Engineer: The target is an ArsR family transcriptional regulator from Corynebacterium, with this sequence: MTIGTTEPSLPEPPSPEPTHANQHKSPITLIDPIKLASSAQIFKALDSPTRLQIIHLLAQRDHFVYELVETLGSSQPLISQHLRILRKANIVEHHRSGRLITYRLRCPAALDIIELAATTCYSDRHHDQAPPAPILEDTQIP

The starting minibinder is: SERARVKAAMRAIEREIERLRKQIHAVKREAARTGDYAGGGRRIRALLEEANPLFLEYMEHLDWLEEN

Predicted structure:
């Protein structure tokens, strides 16, 4: 219609097409509660420089706990607590090979999340920033 | 209390793991000194086989403490 021309105009939603004006509101939505809780758990597990280093090490190869202790210069109790947090978030798991037990990365996407965090929102960091000071402490627990 | 007993068990595990860790370092040093890396490797594997159940028990205690 031209509209035109004789269209008895109704007060309508301002939608450019009465397409979405009613049946399907184009809604503002919330994240599904289960998906939201799972996401929050991942970010809490990643909120530790030591745990980021553990993920980085496990992405390279499986490790015995004592290797993580030695490489990170931390104590066994602290490393065990970090590994537990990562396991509860399904980021790492232990694997048996005979009588030996190693830890391995269960969720490779965690490394991708770390890389995105390091580069995406701070894309111009390298222009003005000195590297951050080391912050790995053997007493740091979330 | 039960929490105190669990924490005492955890401290005992920590001491045993530290003892095994020191033994592993000693084996590494001896292997480097003598060139007997095959013998050193066998001894380290045995020490790791002793340590691994202790790490798993320790993790179970950590879970228990969070839940209780």
């Amino acid at each position: 219609m031209t509209i035109g021309t004789t269209e008895p105009s109704l007060p309508e939603p301002p939608s450019p097409e009465p397409t979405h004006a009613n049946q399907h509101k184009s809604p503002i939505t919330l994240i599904d509660p289960i998906k939201l809780a799972s996401s929050a758990q991942i970010f809490k597990a990643l909120d530790s420089p030591t745990r980021l280093q553990i993920i980085h090490l496990l992405a390279q190869r499986d490790h015995f706990v004592y290797e993580l202790v030695e490489t990170l210069g931390s104590s066994q109790p602290l490393i065990s607590q970090h590994l537990r947090i990562l396991r509860k978030a399904n980021i790492v798991e232990h694997h048996r090979s005979g009588r030996l037990i190693t830890y391995r990365l269960r969720c490779p996407a965690a490394l991708d999340i770390i890389e995105l965090a390091a580069t995406t929102c701070y894309s111009d960091r390298h222009h003005d920033q000195a590297p951050p000071a080391p912050i790995l402490e053997d007493t740091q627990i979330p | 209390s039960e929490r105190a007993r669990v924490k005492a068990a955890m401290r005992a595990i920590e001491r045993e793991i530290e003892r095994l860790r020191k033994q592993i370092h000693a084996v590494k040093r001896e292997a480097a000194r003598t060139g007997d890396y095959a013998g050193g490797g066998r001894r380290i594997r045995a020490l790791l086989e002793e340590a691994n159940p202790l790490f798993l028990e320790y993790m179970e205690h950590l879970d228990w403490l969070e839940e209780n």

Analyst: All structures and binding effects here are model predictions, so experiments might show something different.

Engineer: The first trial is N52S, on the binder's second helix. What happens?

Analyst: It is expected to enhance affinity greatly, and it becomes the current lead. N52 rests against target L100 and I101. Serine stays against I101 and adds a hydrogen bond to its backbone, while binder E66 loses a salt bridge to target K88. The shorter side chain probably puts its hydroxyl at a good distance from the target's main chain.

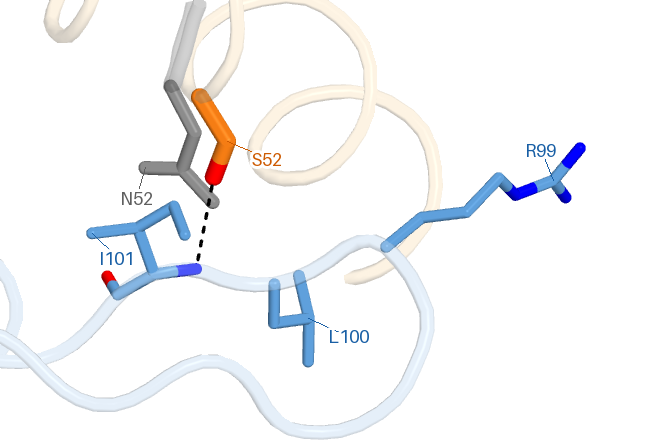
N52S is shown with the old side chain in gray, the new one in orange, and target R99, L100 and I101 in blue. Dashes in these pictures mark polar contacts in a single prediction; only those that persist from model to model count as bonds in the text.

Engineer: With S52 in place, what does H25R do on the first helix?

Analyst: The predicted effect is neutral, so the swap is not kept. H25 only grazes target E70, whereas arginine forms a salt bridge with it, and binder R21 gains contact with target V69. The new charge pair may only repay the cost of shedding water and ordering a flexible side chain.

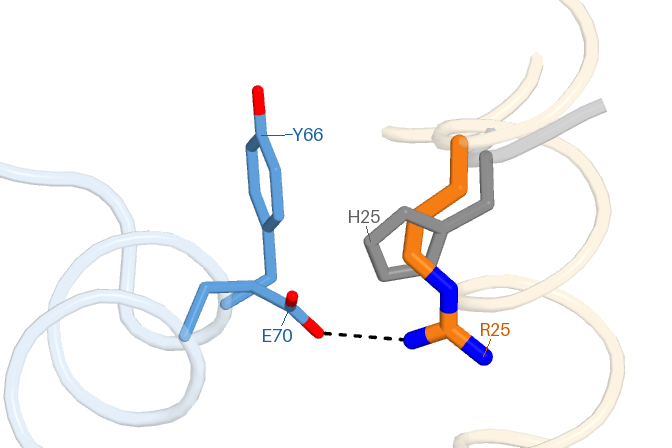
H25R is shown beside target Y66 and E70.

Engineer: What about D63Y, near the end of the second helix?

Analyst: That variant is expected to be a far weaker binder, and D63 stays. The aspartate forms salt bridges with target R84 and R87. With tyrosine, the binder cannot be placed reliably, so its new contacts are unknown. Losing the negative charge beside those arginines is a likely cause, though bulk could also matter.

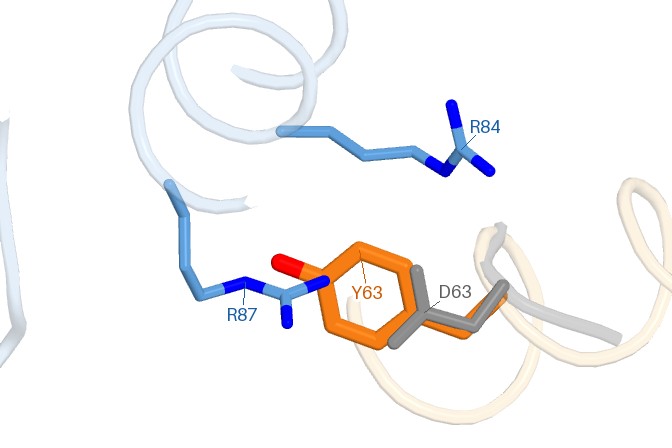
D63Y is laid onto the earlier design's pose, beside target R84 and R87.

Engineer: How does E49W fare on the same helix?

Analyst: It scores far below the current lead and is dropped. E49 lies against target R99 and L100 and pairs with the charge of R99. The tryptophan variant has no trustworthy binding arrangement. A large neutral ring cannot replace that salt bridge and may also fit poorly beside the target's loop.

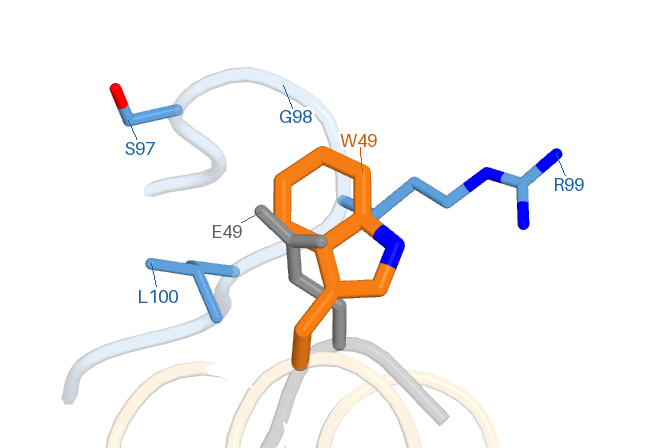
E49W appears with target S97, G98, R99 and L100.

Engineer: And F55R, in the middle of that helix?

Analyst: It is expected to reduce affinity sharply, so F55 remains. In the current lead, its ring sits against target V65 and Y103. With arginine, the modelled complex is too uncertain to read. I infer that this greasy patch is a poor home for a charge, which is costly to pull out of water.

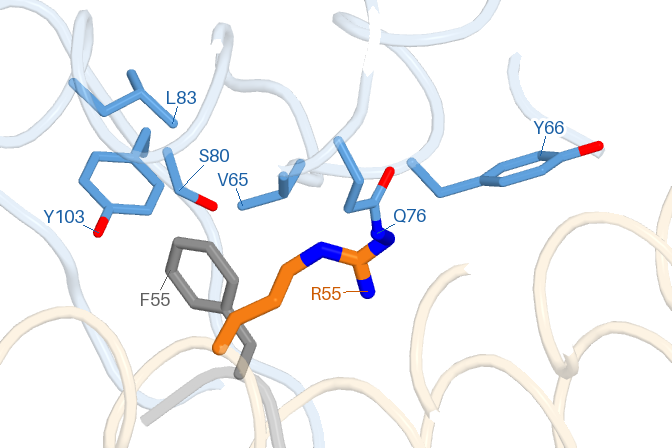
F55R is shown among target V65, Y66, Q76, S80, L83 and Y103.

Engineer: The next trial changes binder position 52 again, with S52D. What is the result?

Analyst: The predicted effect is strongly negative, and serine stays. Aspartate keeps the contact and backbone hydrogen bond with target I101, and also touches target L100. Binder F55 shifts from target Y103 to Q76, and binder E66 regains its salt bridge to target K88. These contacts don't explain the drop, though partly burying a charge might.

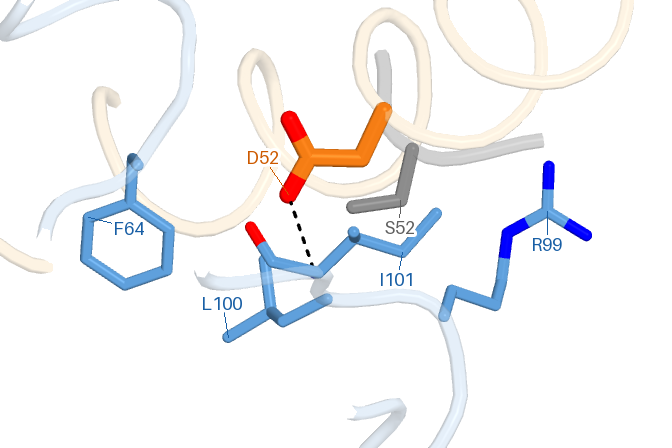
S52D is shown near target F64, R99, L100 and I101.

Engineer: What does D63Q do?

Analyst: It is expected to make a much weaker binder and is set aside. No dependable placement emerges to compare with the salt bridges from D63 to target R84 and R87. Glutamine is polar and slimmer than tyrosine, yet it also fares badly, which points toward the missing charge as the shared problem.

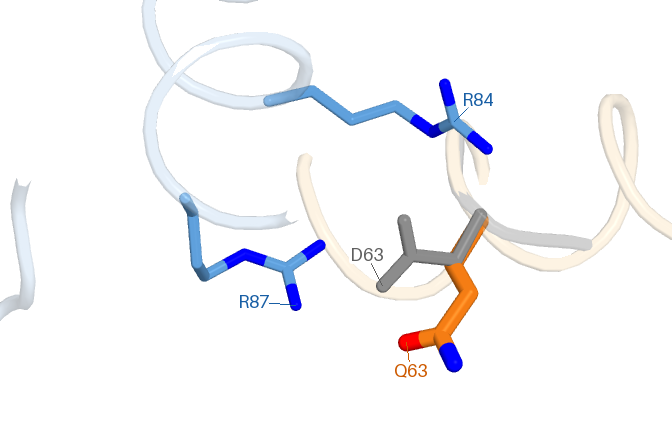
D63Q is overlaid on the earlier design's pose, with target R84 and R87.

Engineer: How about R45K, early in the second helix?

Analyst: It scores about level with the current lead, so R45 is retained. Either side chain leans on target L100. Both offer a positive tip on a long hydrocarbon stem, so this contact seems not to need arginine's particular head group.

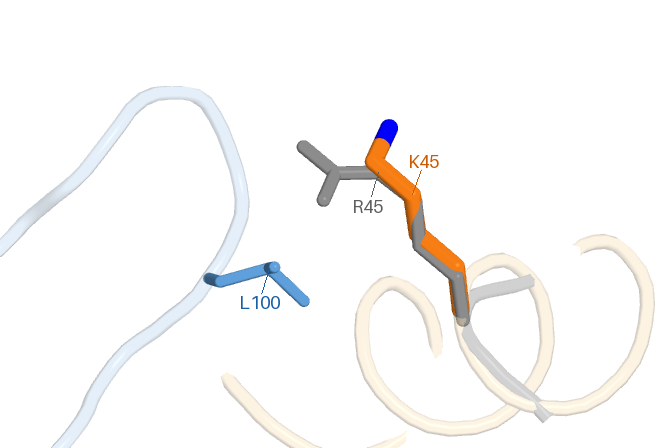
R45K is shown next to target L100.

Engineer: What comes of M59Q, further along that helix?

Analyst: This variant is expected to be a stronger binder, and it becomes the current lead, carrying S52 and Q59. Methionine touches target S80 and R84. Glutamine keeps the R84 contact and hydrogen bonds to the backbone of S80 and to target R87. Binder F55 also trades target Y103 for Q76. An amide of similar reach can both donate and accept hydrogen bonds, which probably suits this polar patch better.

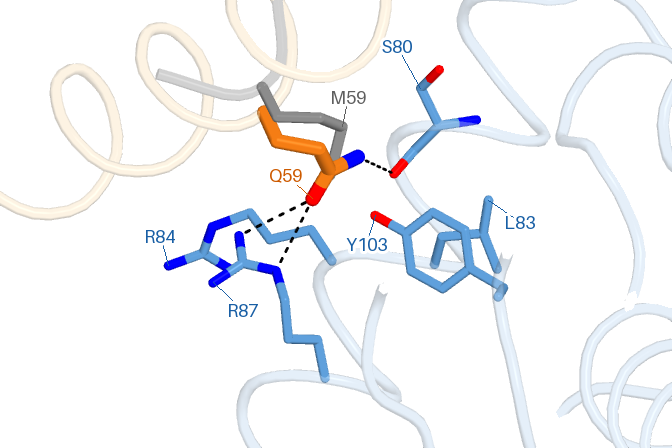
M59Q appears among target S80, L83, R84, R87 and Y103.

Engineer: On that background, what does L48P do?

Analyst: The predicted effect is negative, so leucine stays. Proline still meets target F64 and Y66, as leucine does. On the binder's first helix, however, I24 loses its contact with target Y66, and K28 loses its hydrogen bond to the same residue. Proline lacks the backbone amide hydrogen that a helix uses, so it may distort the second helix and shift the first.

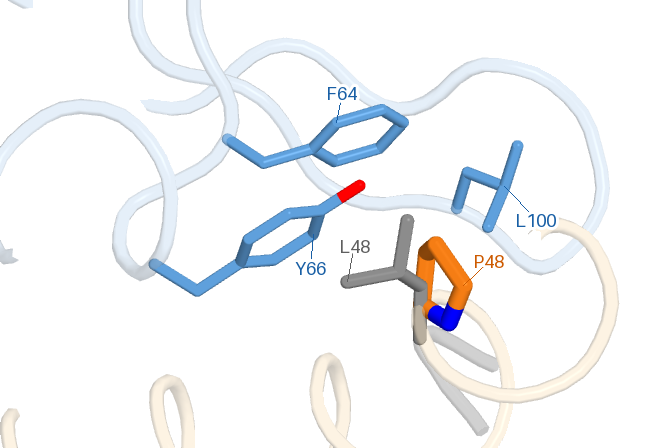
L48P is shown with target F64, Y66 and L100.

Engineer: And E14W, on the first helix?

Analyst: It scores below the current lead and is not carried forward. Glutamate and tryptophan both touch target P77, so the contacts leave the loss unexplained. The larger side chain finds no new partner.

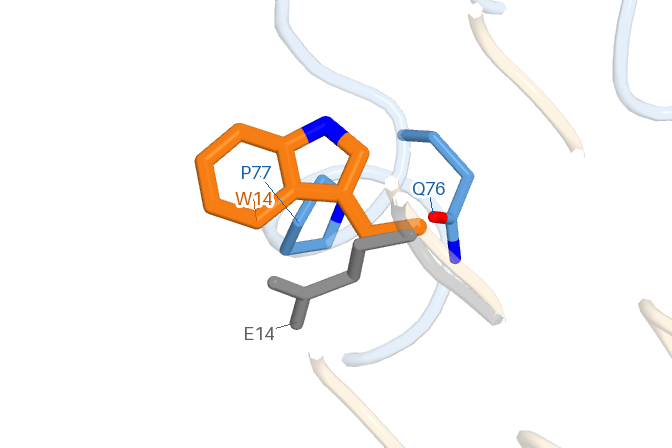
E14W is shown beside target Q76 and P77.

Engineer: What happens with E66D, near the binder's C terminus?

Analyst: Predicted affinity is essentially unchanged, and binder E66 stays. Glutamate lies against target R84, and the shorter aspartate keeps that contact while adding a salt bridge to it. As with H25R, an extra charge pair does not by itself bring a gain.

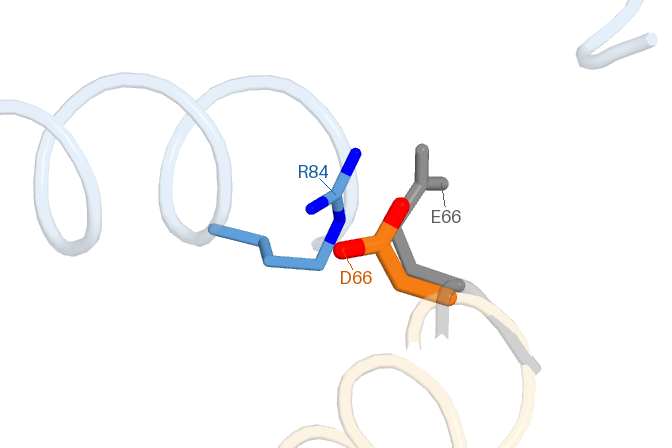
E66D appears next to target R84.

Engineer: How does Y58Q do on the second helix?

Analyst: It is expected to reduce affinity, so tyrosine is kept. Y58 lies across target P77 and S80. Glutamine instead hydrogen bonds to target Q76 and S80, and binder K28 loses its hydrogen bond to target Y66. Aromatic rings often sit well against proline, and the new polar contacts apparently fail to make up for what is lost.

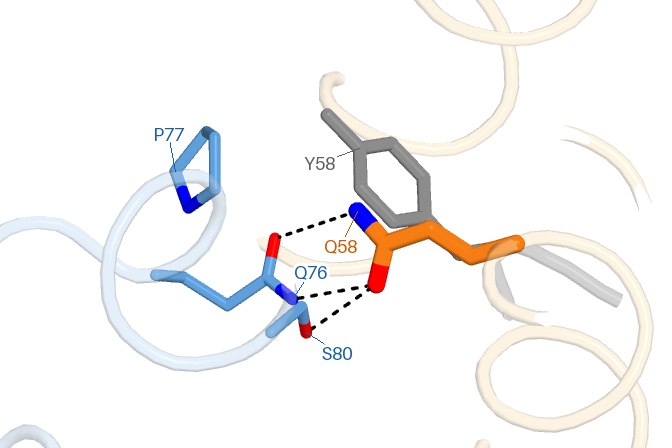
Y58Q is shown with target Q76, P77 and S80.

Engineer: S52D comes up again, now with Q59 present. What is the outcome?

Analyst: It is expected to be a weaker binder than the current lead, so S52 remains. Here serine touches target L100 and I101 and bonds to the I101 backbone. Aspartate keeps the I101 interactions but not the L100 contact. It also loses in the earlier trial, where it does touch L100, so an unwelcome charge is the more consistent inference.

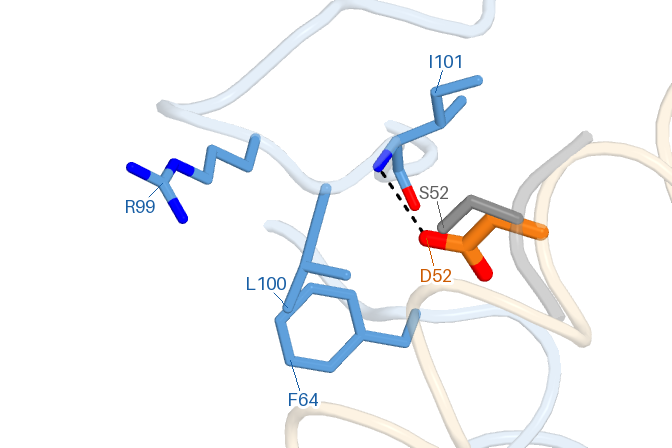
S52D appears alongside target F64, R99, L100 and I101.

Engineer: What about D63H?

Analyst: The predicted effect is negative, and aspartate is retained. Histidine touches and hydrogen bonds to target R84, but the salt bridges to R84 and R87 disappear. Binder Q59 loses its contacts with those arginines, and binder E66 moves from target R84 to a salt bridge with target K88. Histidine is mostly uncharged at neutral pH, so this fits the apparent need for an acid here.

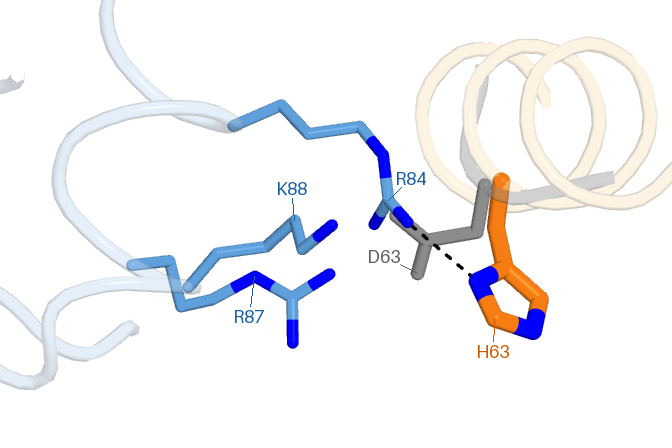
D63H is shown near target R84, R87 and K88.

Engineer: And F55Y?

Analyst: No real change in affinity is expected, so F55 stays. Phenylalanine contacts target V65 and Q76, while tyrosine keeps only V65. Set beside F55R, this suggests that an uncharged ring against V65 matters more than the Q76 contact.

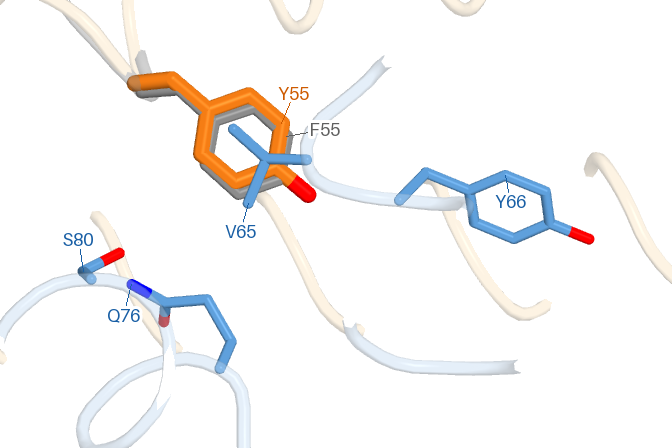
F55Y appears with target V65, Y66, Q76 and S80.

Engineer: Which design comes out best overall?

Analyst: The one carrying N52S and M59Q. It is expected to be a far stronger binder than the start, and its interface is predicted with confidence. Its sequence is: SERARVKAAMRAIEREIERLRKQIHAVKREAARTGDYAGGGRRIRALLEEASPLFLEYQEHLDWLEEN

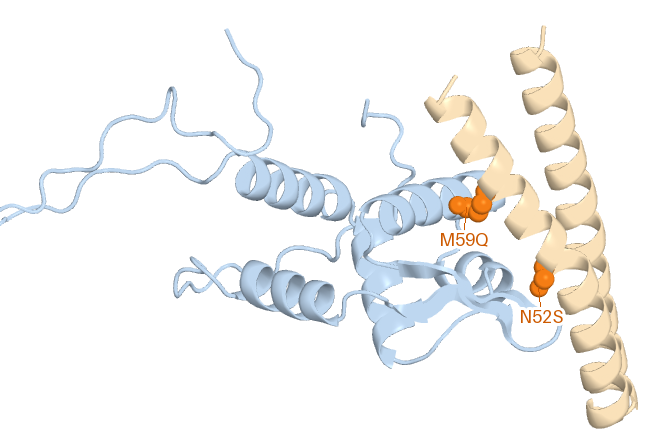
The whole final complex shows the target in pale blue and the binder in pale orange, with the side chains from N52S and M59Q as orange spheres.

Engineer: What does this target want from a binder?

Analyst: The predictions favor an interface carried mainly by the binder's second helix. At position 52, they prefer a small, neutral serine that bonds to the backbone of target I101. At 59, they prefer glutamine, which reaches the backbone of target S80 and also R87. Acids are favored at 63, facing target R84 and R87, and at 49, facing target R99, although only tryptophan is tried as an alternative at 49.

Around those polar contacts, they favor aromatic rings at binder 55 and 58, against target V65 and P77 respectively, and leucine at 48, against target F64 and Y66. Binder positions 25, 45 and 66 tolerate the swaps tried, without benefit even where a salt bridge appears.

On the binder, the predictions argue against aspartate at 52, arginine at 55, proline at 48, tryptophan at 14 or 49, trading the ring at 58 for an amide, and removing the negative charge at 63.